# Reshaping a nanobody against an acyl carrier protein

The target surface covered by this nanobody brings together three stretches of an acyl carrier protein from Enterobacterales: the start of the first helix, a lysine-bearing loop near the middle of the chain, and the end of a helix near the C-terminus.

Target sequence: MVTDDIAKQVIDLVTRRSGVYMFRRKKYDTYTEESNIHFDVKLDQDDVEELMEEYFSKFQVKREGFKIETYYPEVTFSWNPFEKQIVDIPDFTIGMLIESAKAGKWLYD

Starting nanobody: QVQLVESGGGLVQAGGSLRLSCAASGFTFDAYNMYWYRQAPGKEREWVAAIIVEIDITEYADSVKGRFTISRDNAKNTVYLQMNSLKPEDTAVYYCYVLIDDDYWGQGTQVTVSA

Computed backbone of the complex, before any changes:
Amino acid sequence: MVTDDIAKQVIDLVTRRSGVYMFRRKKYDTYTEESNIHFDVKLDQDDVEELMEEYFSKFQVKREGFKIETYYPEVTFSWNPFEKQIVDIPDFTIGMLIESAKAGKWLYD
Amino acid sequence: QVQLVESGGGLVQAGGSLRLSCAASGFTFDAYNMYWYRQAPGKEREWVAAIIVEIDITEYADSVKGRFTISRDNAKNTVYLQMNSLKPEDTAVYYCYVLIDDDYWGQGTQVTVSA
Repeated sequence: MVTDDIAKQVIDLVTRRSGVYMFRRKKYDTYTEESNIHFDVKLDQDDVEELMEEYFSKFQVKREGFKIETYYPEVTFSWNPFEKQIVDIPDFTIGMLIESAKAGKWLYD
Repeated sequence: QVQLVESGGGLVQAGGSLRLSCAASGFTFDAYNMYWYRQAPGKEREWVAAIIVEIDITEYADSVKGRFTISRDNAKNTVYLQMNSLKPEDTAVYYCYVLIDDDYWGQGTQVTVSA
């Protein structure tokens, strides 16, 4: 079966940019389409900016309205201990990168 | 100057077939991914199929898998969409698309599938 597909290429990119897991793992199947780049891959904002610049170029994906701040919003500090801070962060998964690479443009906002 | 010109659309009965063509010029044809999109009345443009040149593969939206085939002829700078087992839901204007320094769209070709 010849399935060197977009999913494998995107997972390979994310794995390479994660760095640490390559020294501890033998292969790229640590991450899946459901893996969240912020919470599962645990890349910080600067790392994701570099990842996404390479991603848009390598897969020829139009950025559209992609903004890193959508997935890495600034968190304000509150001095009031009774104030709840609810941060609704949209999903940011490897699957979203895969689907956008298939379409040639960023599909989410 | 980048140009994309679609042709091959028309009226066909459900279950029928059509082959769309996209003649491309003004860029290095085999260096860029090529895509088909479609837009049904009152809906947003949606992705249909892609040729990904770096790994020489094709990809399809779930709604068309197994029925549509994207292909290219580098000698003619032309991308094709072979559409089989057409359904009324496939009725749309079909667009060819490429991303180079900016996104480029063809003018579209109408496909109408009657019940």

Residues are numbered sequentially along each chain, without an antibody numbering scheme. All structures and binding effects here are computed rather than measured, and may be mistaken. Each mutant is built on and compared with the parent, the best design up to that point.

## 1. Y35F/V53S

What happens when CDR1 loses a hydroxyl and CDR2 gains one?

Result: Predicted binding is greatly reduced. In the parent, Tyr35 rests against the target's Ala103 and Gly104, while Val53 only grazes its Gln60. The mutant cannot be placed reliably, and the two swaps cannot be judged separately.

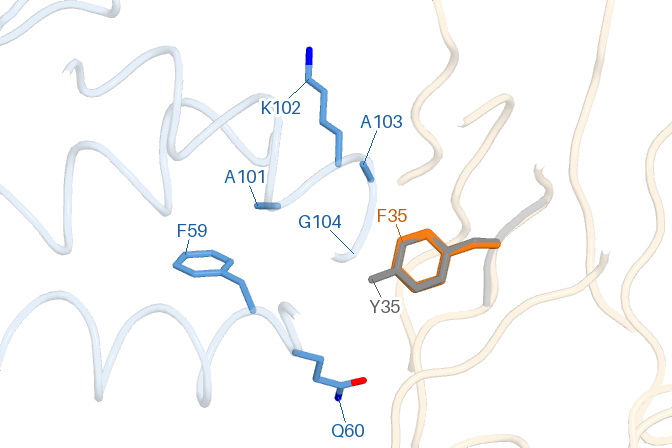
Y35F overlaid on the parent's pose near target Ala103 and Gly104, with the old side chain gray, the new one orange and target residues blue. Only one of the repeated predictions is pictured each time, with dashes for its possible hydrogen bonds; the text counts only contacts that most of the models share.

## 2. L99D

How does aspartate fare in place of CDR3's leucine?

Result: The swap is predicted to be very harmful. Leu99 lies against target Gln60, Val61 and Lys62, whereas the mutant has no dependable binding position. A short, charged side chain probably cannot replace that nonpolar contact, even with a lysine nearby.

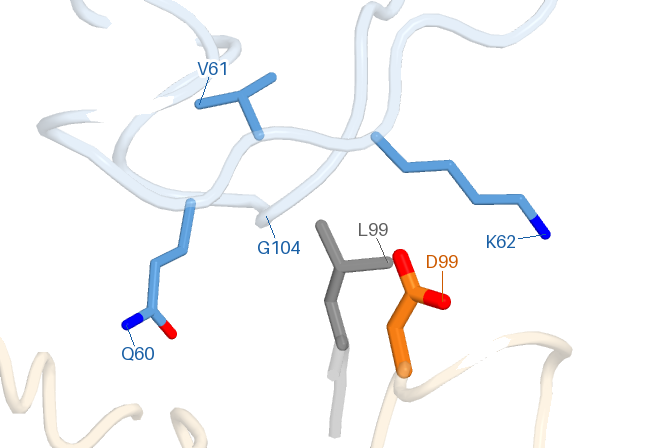
L99D beside target Gln60, Val61 and Lys62.

## 3. Y35I/E59Q

What follows from a branched side chain in CDR1 and an amide in CDR2?

Result: The predicted loss is large, and no convincing complex forms. The swaps remove the ring covering target Ala103 and Gly104 and the charge that pairs Glu59 with target Lys102. Either could matter.

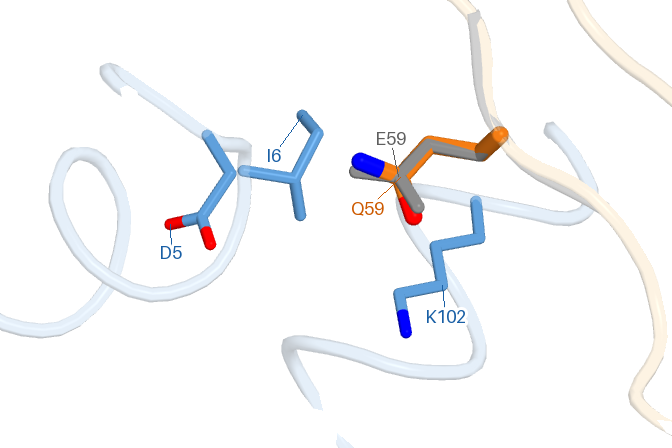
E59Q overlaid on the parent's pose near target Asp5, Ile6 and Lys102.

## 4. Y35N/L99A

What if binder positions 35 and 99 both shrink?

Result: The predicted effect is strongly negative, leaving the binding position uncertain. Tyr35 and Leu99 cover neighboring patches, around target Gly104 and Val61 respectively, and smaller side chains plausibly leave both underfilled.

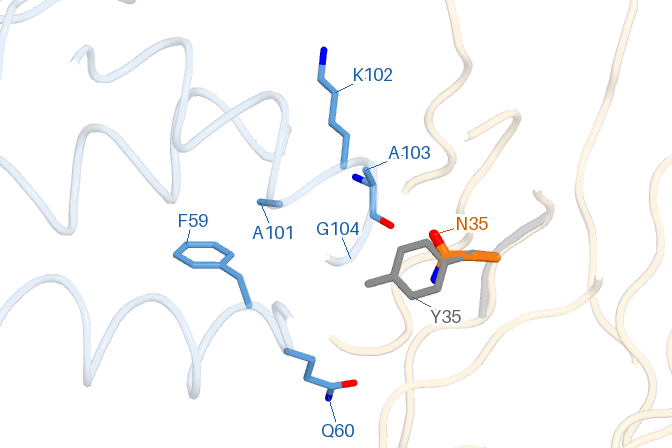
Y35N overlaid on the parent's pose near target Gln60, Ala103 and Gly104.

## 5. Y32R/D103E

What do an arginine in CDR1 and a longer acid in CDR3 do?

Result: Predicted binding is improved, and this mutant becomes the parent. Arg32, like the tyrosine before it, only brushes target Gln60. Glu103 keeps the aspartate's salt bridge to target Lys62 and adds one to Lys105, though it remains near the like-charged Glu64.

Elsewhere, binder Asp102 loses its bridge to Lys62, and Ile52 eases away from target Ile6. Glutamate's reach may help, but neither swap is tested alone.

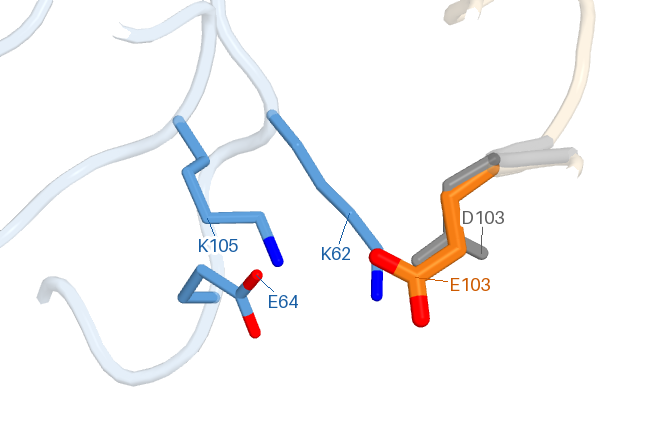
D103E among target Lys62, Glu64 and Lys105.

## 6. N33Q/E54A

How does the binder respond to a longer CDR1 amide and one less acid in CDR2?

Result: Predicted binding is sharply reduced, with no trustworthy placement. In the parent, Asn33 hydrogen-bonds to the backbone of target Phe59 and to Gln60, and Glu54 pairs with target Lys58. The longer amide may misalign those bonds, while alanine cannot form a salt bridge.

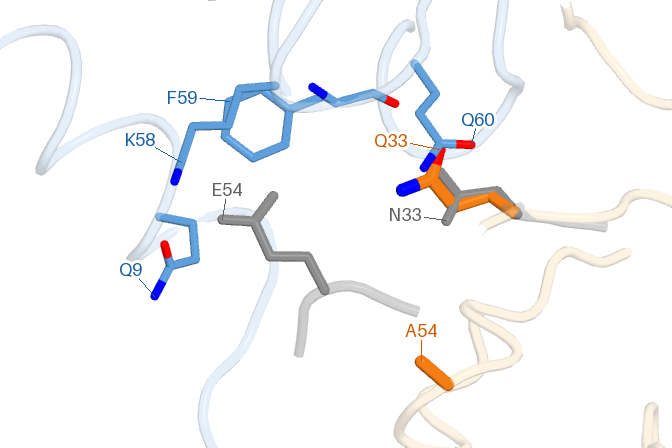
N33Q and E54A overlaid on the parent's pose near target Lys58, Phe59 and Gln60.

## 7. I52F

What does an aromatic ring do at position 52 of CDR2?

Result: The swap is predicted to be helpful and is carried forward. Ile52 hardly reaches target Ile6 and Ala101, but Phe52 settles against both, apparently filling a nonpolar gap.

Binder Glu59 now touches Ile6 and hydrogen-bonds to its backbone, and Asp102 regains target Lys62. In exchange, Glu54 loses target Lys58, and Ile55 leaves target Asp4 and Asp5.

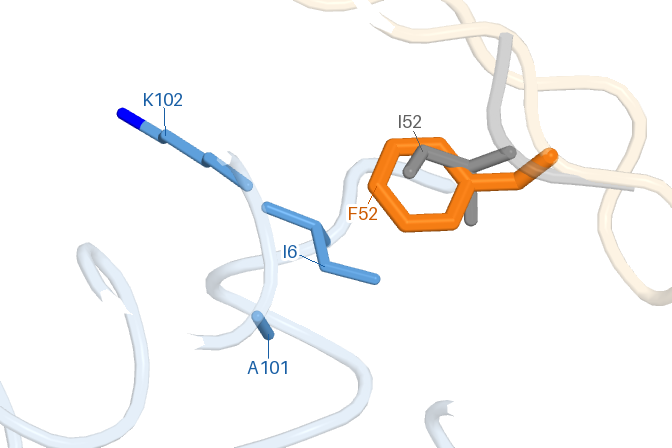
I52F beside target Ile6, Ala101 and Lys102.

## 8. Y35W/L99M

What comes of a larger ring in CDR1 and a more flexible chain in CDR3?

Result: There is a predicted gain, and both swaps enter the parent. Trp35 keeps tyrosine's contacts with target Ala103 and Gly104, extends to Gln60, and hydrogen-bonds to the Lys102 backbone. Met99 retains target Gln60 and Lys62 but gives up Val61, while binder Glu59 ends up near the like-charged target Asp5. The indole's breadth and NH donor offer a plausible explanation, though methionine may contribute too.

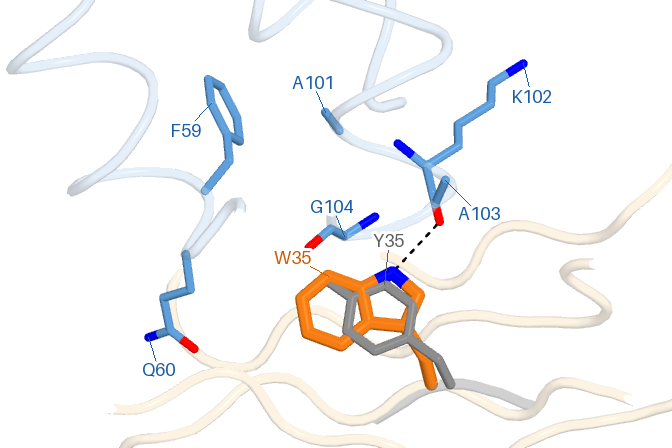
Y35W beside target Gln60, Lys102, Ala103 and Gly104.

## 9. F52I

What happens if binder position 52 now returns to isoleucine?

Result: The predicted effect is negative. Ile52 touches target Ile6 but loses Ala101, and the restored bridge from binder Glu54 to target Lys58 does not compensate. This supports the idea that the ring helps by spanning both nonpolar residues.

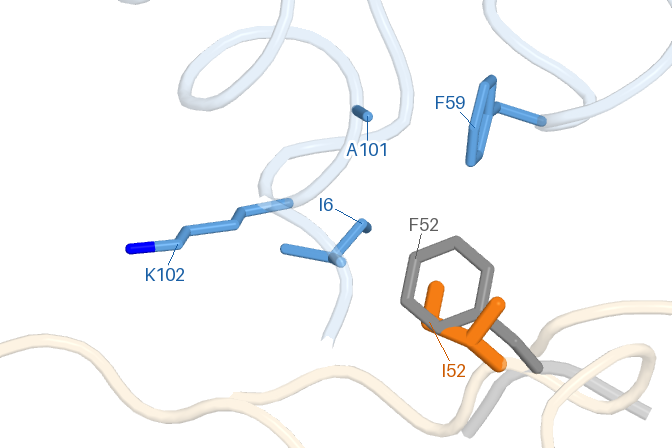
F52I beside target Ile6, Phe59 and Ala101.

## 10. Y97F/D102Y

How does CDR3 fare when one tyrosine becomes phenylalanine and an aspartate becomes tyrosine?

Result: Predicted binding is reduced. Phe97 still lies against target Gly104 but lacks the hydroxyl that bonded to its backbone. Tyr102 gives up the salt bridge to target Lys62 and finds no lasting contact. Either missing interaction could account for the loss.

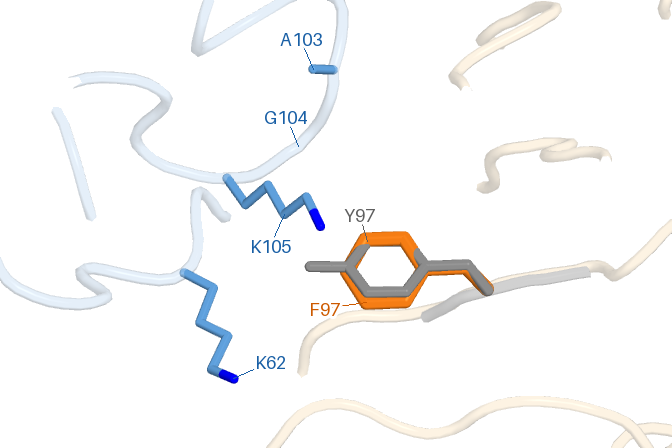
Y97F near target Ala103, Gly104 and Lys105.

## 11. W35Y/Y97D

What if tyrosine returns to binder position 35 while position 97 becomes acidic?

Result: A large loss is predicted, and the complex is no longer well defined. The mutant lacks both the indole that bonded to target Lys102's backbone and the phenol that bonded to Gly104's. Earlier parents tolerate Tyr35, which points suspicion toward Asp97.

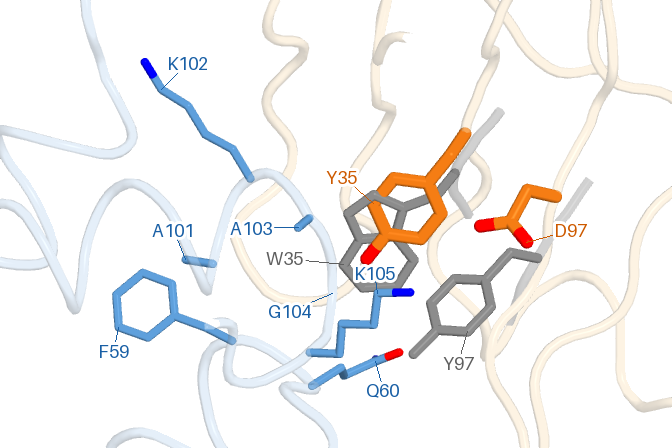
W35Y and Y97D near target Lys102, Ala103 and Gly104.

## 12. E59R

What does reversing the charge at binder position 59 do?

Result: The swap is predicted to be harmful. Arg59 still contacts target Ile6 and Lys102 and ends the like-charge pairing with Asp5, while binder Trp35 gains a bond to target Ala103's backbone. However, glutamate's hydrogen bond to the Ile6 backbone disappears. That, or a positive charge beside Lys102, may outweigh the benefits.

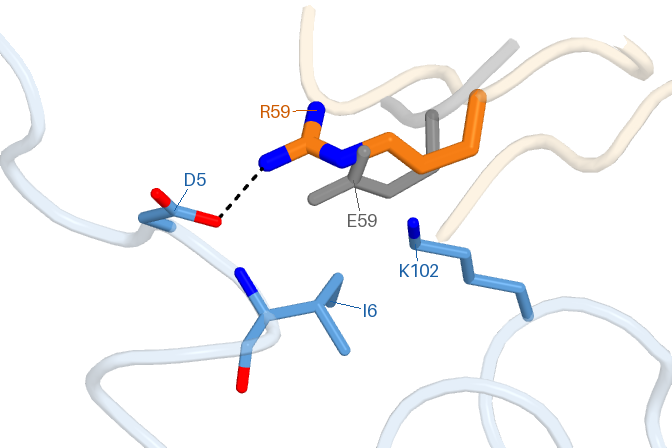
E59R among target Asp5, Ile6 and Lys102.

## 13. Y97D

How does aspartate at binder position 97 behave on its own?

Result: Predicted binding is greatly reduced. Tyr97 both covers target Gly104 and hydrogen-bonds to its backbone, whereas Asp97 makes no stable contact, probably because it is too short. This swap alone could explain the loss in mutant 11.

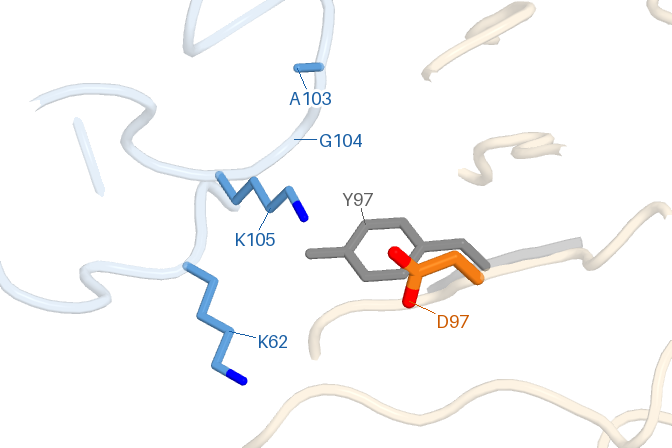
Y97D near target Lys62, Gly104 and Lys105.

## 14. A31Y/F52D

What follows from adding a ring to CDR1 and trading CDR2's ring for an acid?

Result: The predicted effect is strongly negative, with no credible binding arrangement. Ala31 bonds to target Gln60 through its backbone, which tyrosine could in principle also do. Aspartate is a poor substitute for Phe52 against target Ile6 and Ala101, making it the likelier, though unproven, cause.

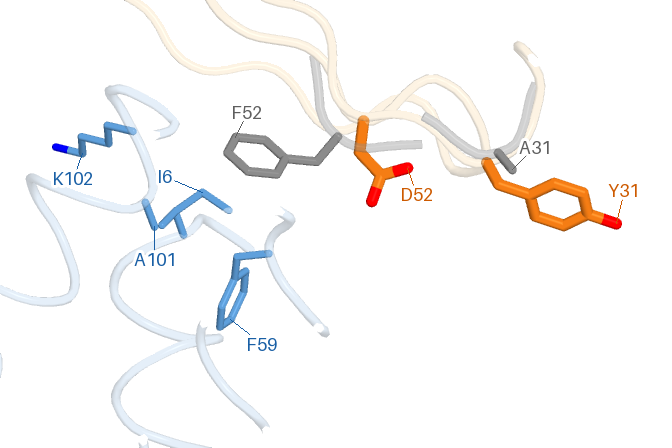
F52D and A31Y overlaid on the parent's pose, with target Ile6, Phe59 and Ala101.

## 15. N33S/E59Y

What do serine in CDR1 and tyrosine in CDR2 change?

Result: Predicted binding is reduced. Ser33 keeps its backbone bond to target Gln60 but loses asparagine's packing there and its bond to target Phe59's backbone. Tyr59 preserves glutamate's contacts with target Ile6 and Lys102, including the hydrogen bond, without the like charge near Asp5.

Binder Arg32 and Met99 gain contacts with Gln60, while Ala31 loses its own and Ile55 leaves target Gln9. The contacts point toward Ser33, but do not separate the swaps.

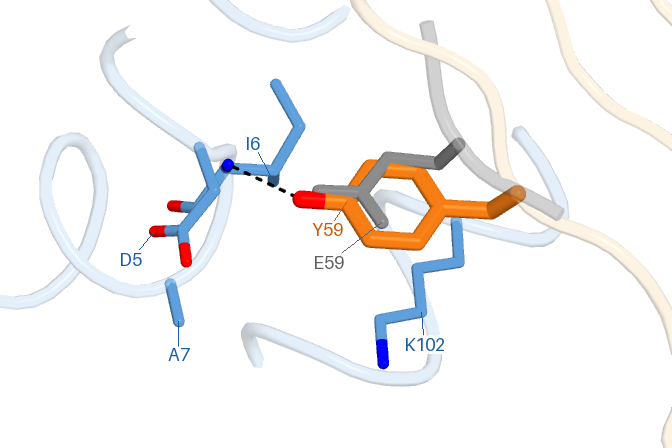
E59Y among target Asp5, Ile6 and Lys102.

## 16. A31F

What does a bulky side chain do by itself at CDR1 position 31?

Result: Predicted binding is essentially unchanged, so the parent stays. Phe31 keeps the bond to target Gln60, which uses the binder's backbone and seems indifferent to the side chain. A new contact between binder Phe52 and target Phe59 brings no clear benefit.

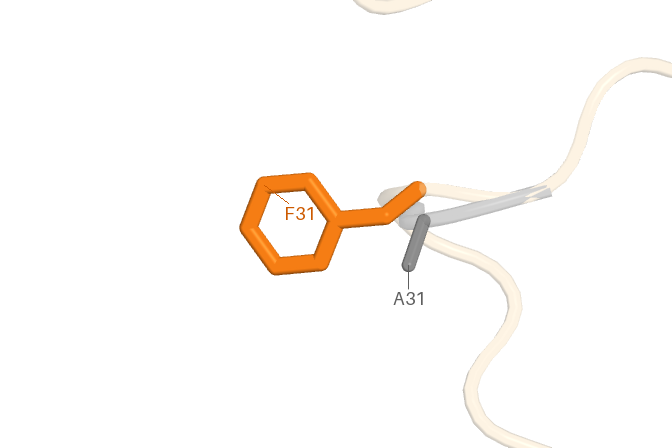
A31F, with no target residue close enough to be drawn.

## The final design

Mutant 8 is the best design, carrying Y32R/Y35W/I52F/L99M/D103E. Its predicted binding is greatly improved over the start, and its interface is modelled with confidence.

Final sequence: QVQLVESGGGLVQAGGSLRLSCAASGFTFDARNMWWYRQAPGKEREWVAAIFVEIDITEYADSVKGRFTISRDNAKNTVYLQMNSLKPEDTAVYYCYVMIDDEYWGQGTQVTVSA

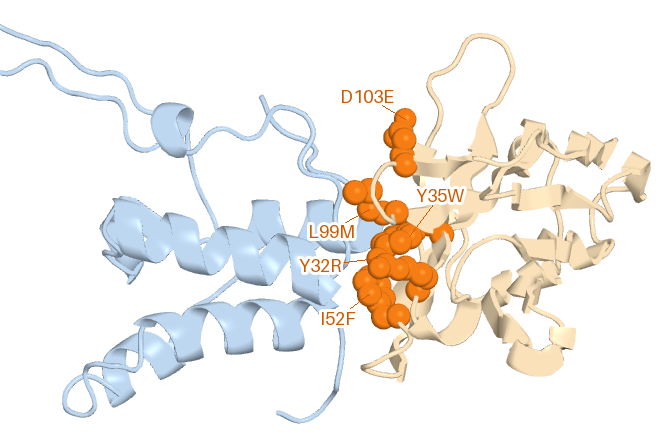
The final complex, with the target pale blue, the binder pale orange and side chains that differ from the start shown as orange spheres.

## What does this target want from a binder?

The predictions favor aromatic side chains that cover the target's Lys102–Gly104 stretch and hydrogen-bond to its backbone: Trp35 and Tyr97, alongside the unvaried framework residues Tyr37 and Trp47. They also favor Phe52 spanning target Ile6 and Ala101, and a sizable nonpolar residue at binder position 99, beside target Gln60 and Lys62.

Among polar residues, the favored design keeps Asn33 bonded to target Phe59 and Gln60, Glu59 bonded to target Ile6's backbone, and acids at binder positions 102 and 103 facing target Lys62. Evidence for several of these comes only from paired swaps.

The predictions argue against aspartate at binder positions 97 and 99, arginine at 59, and a smaller side chain at 52. Extra bulk at position 31 appears harmless but adds little.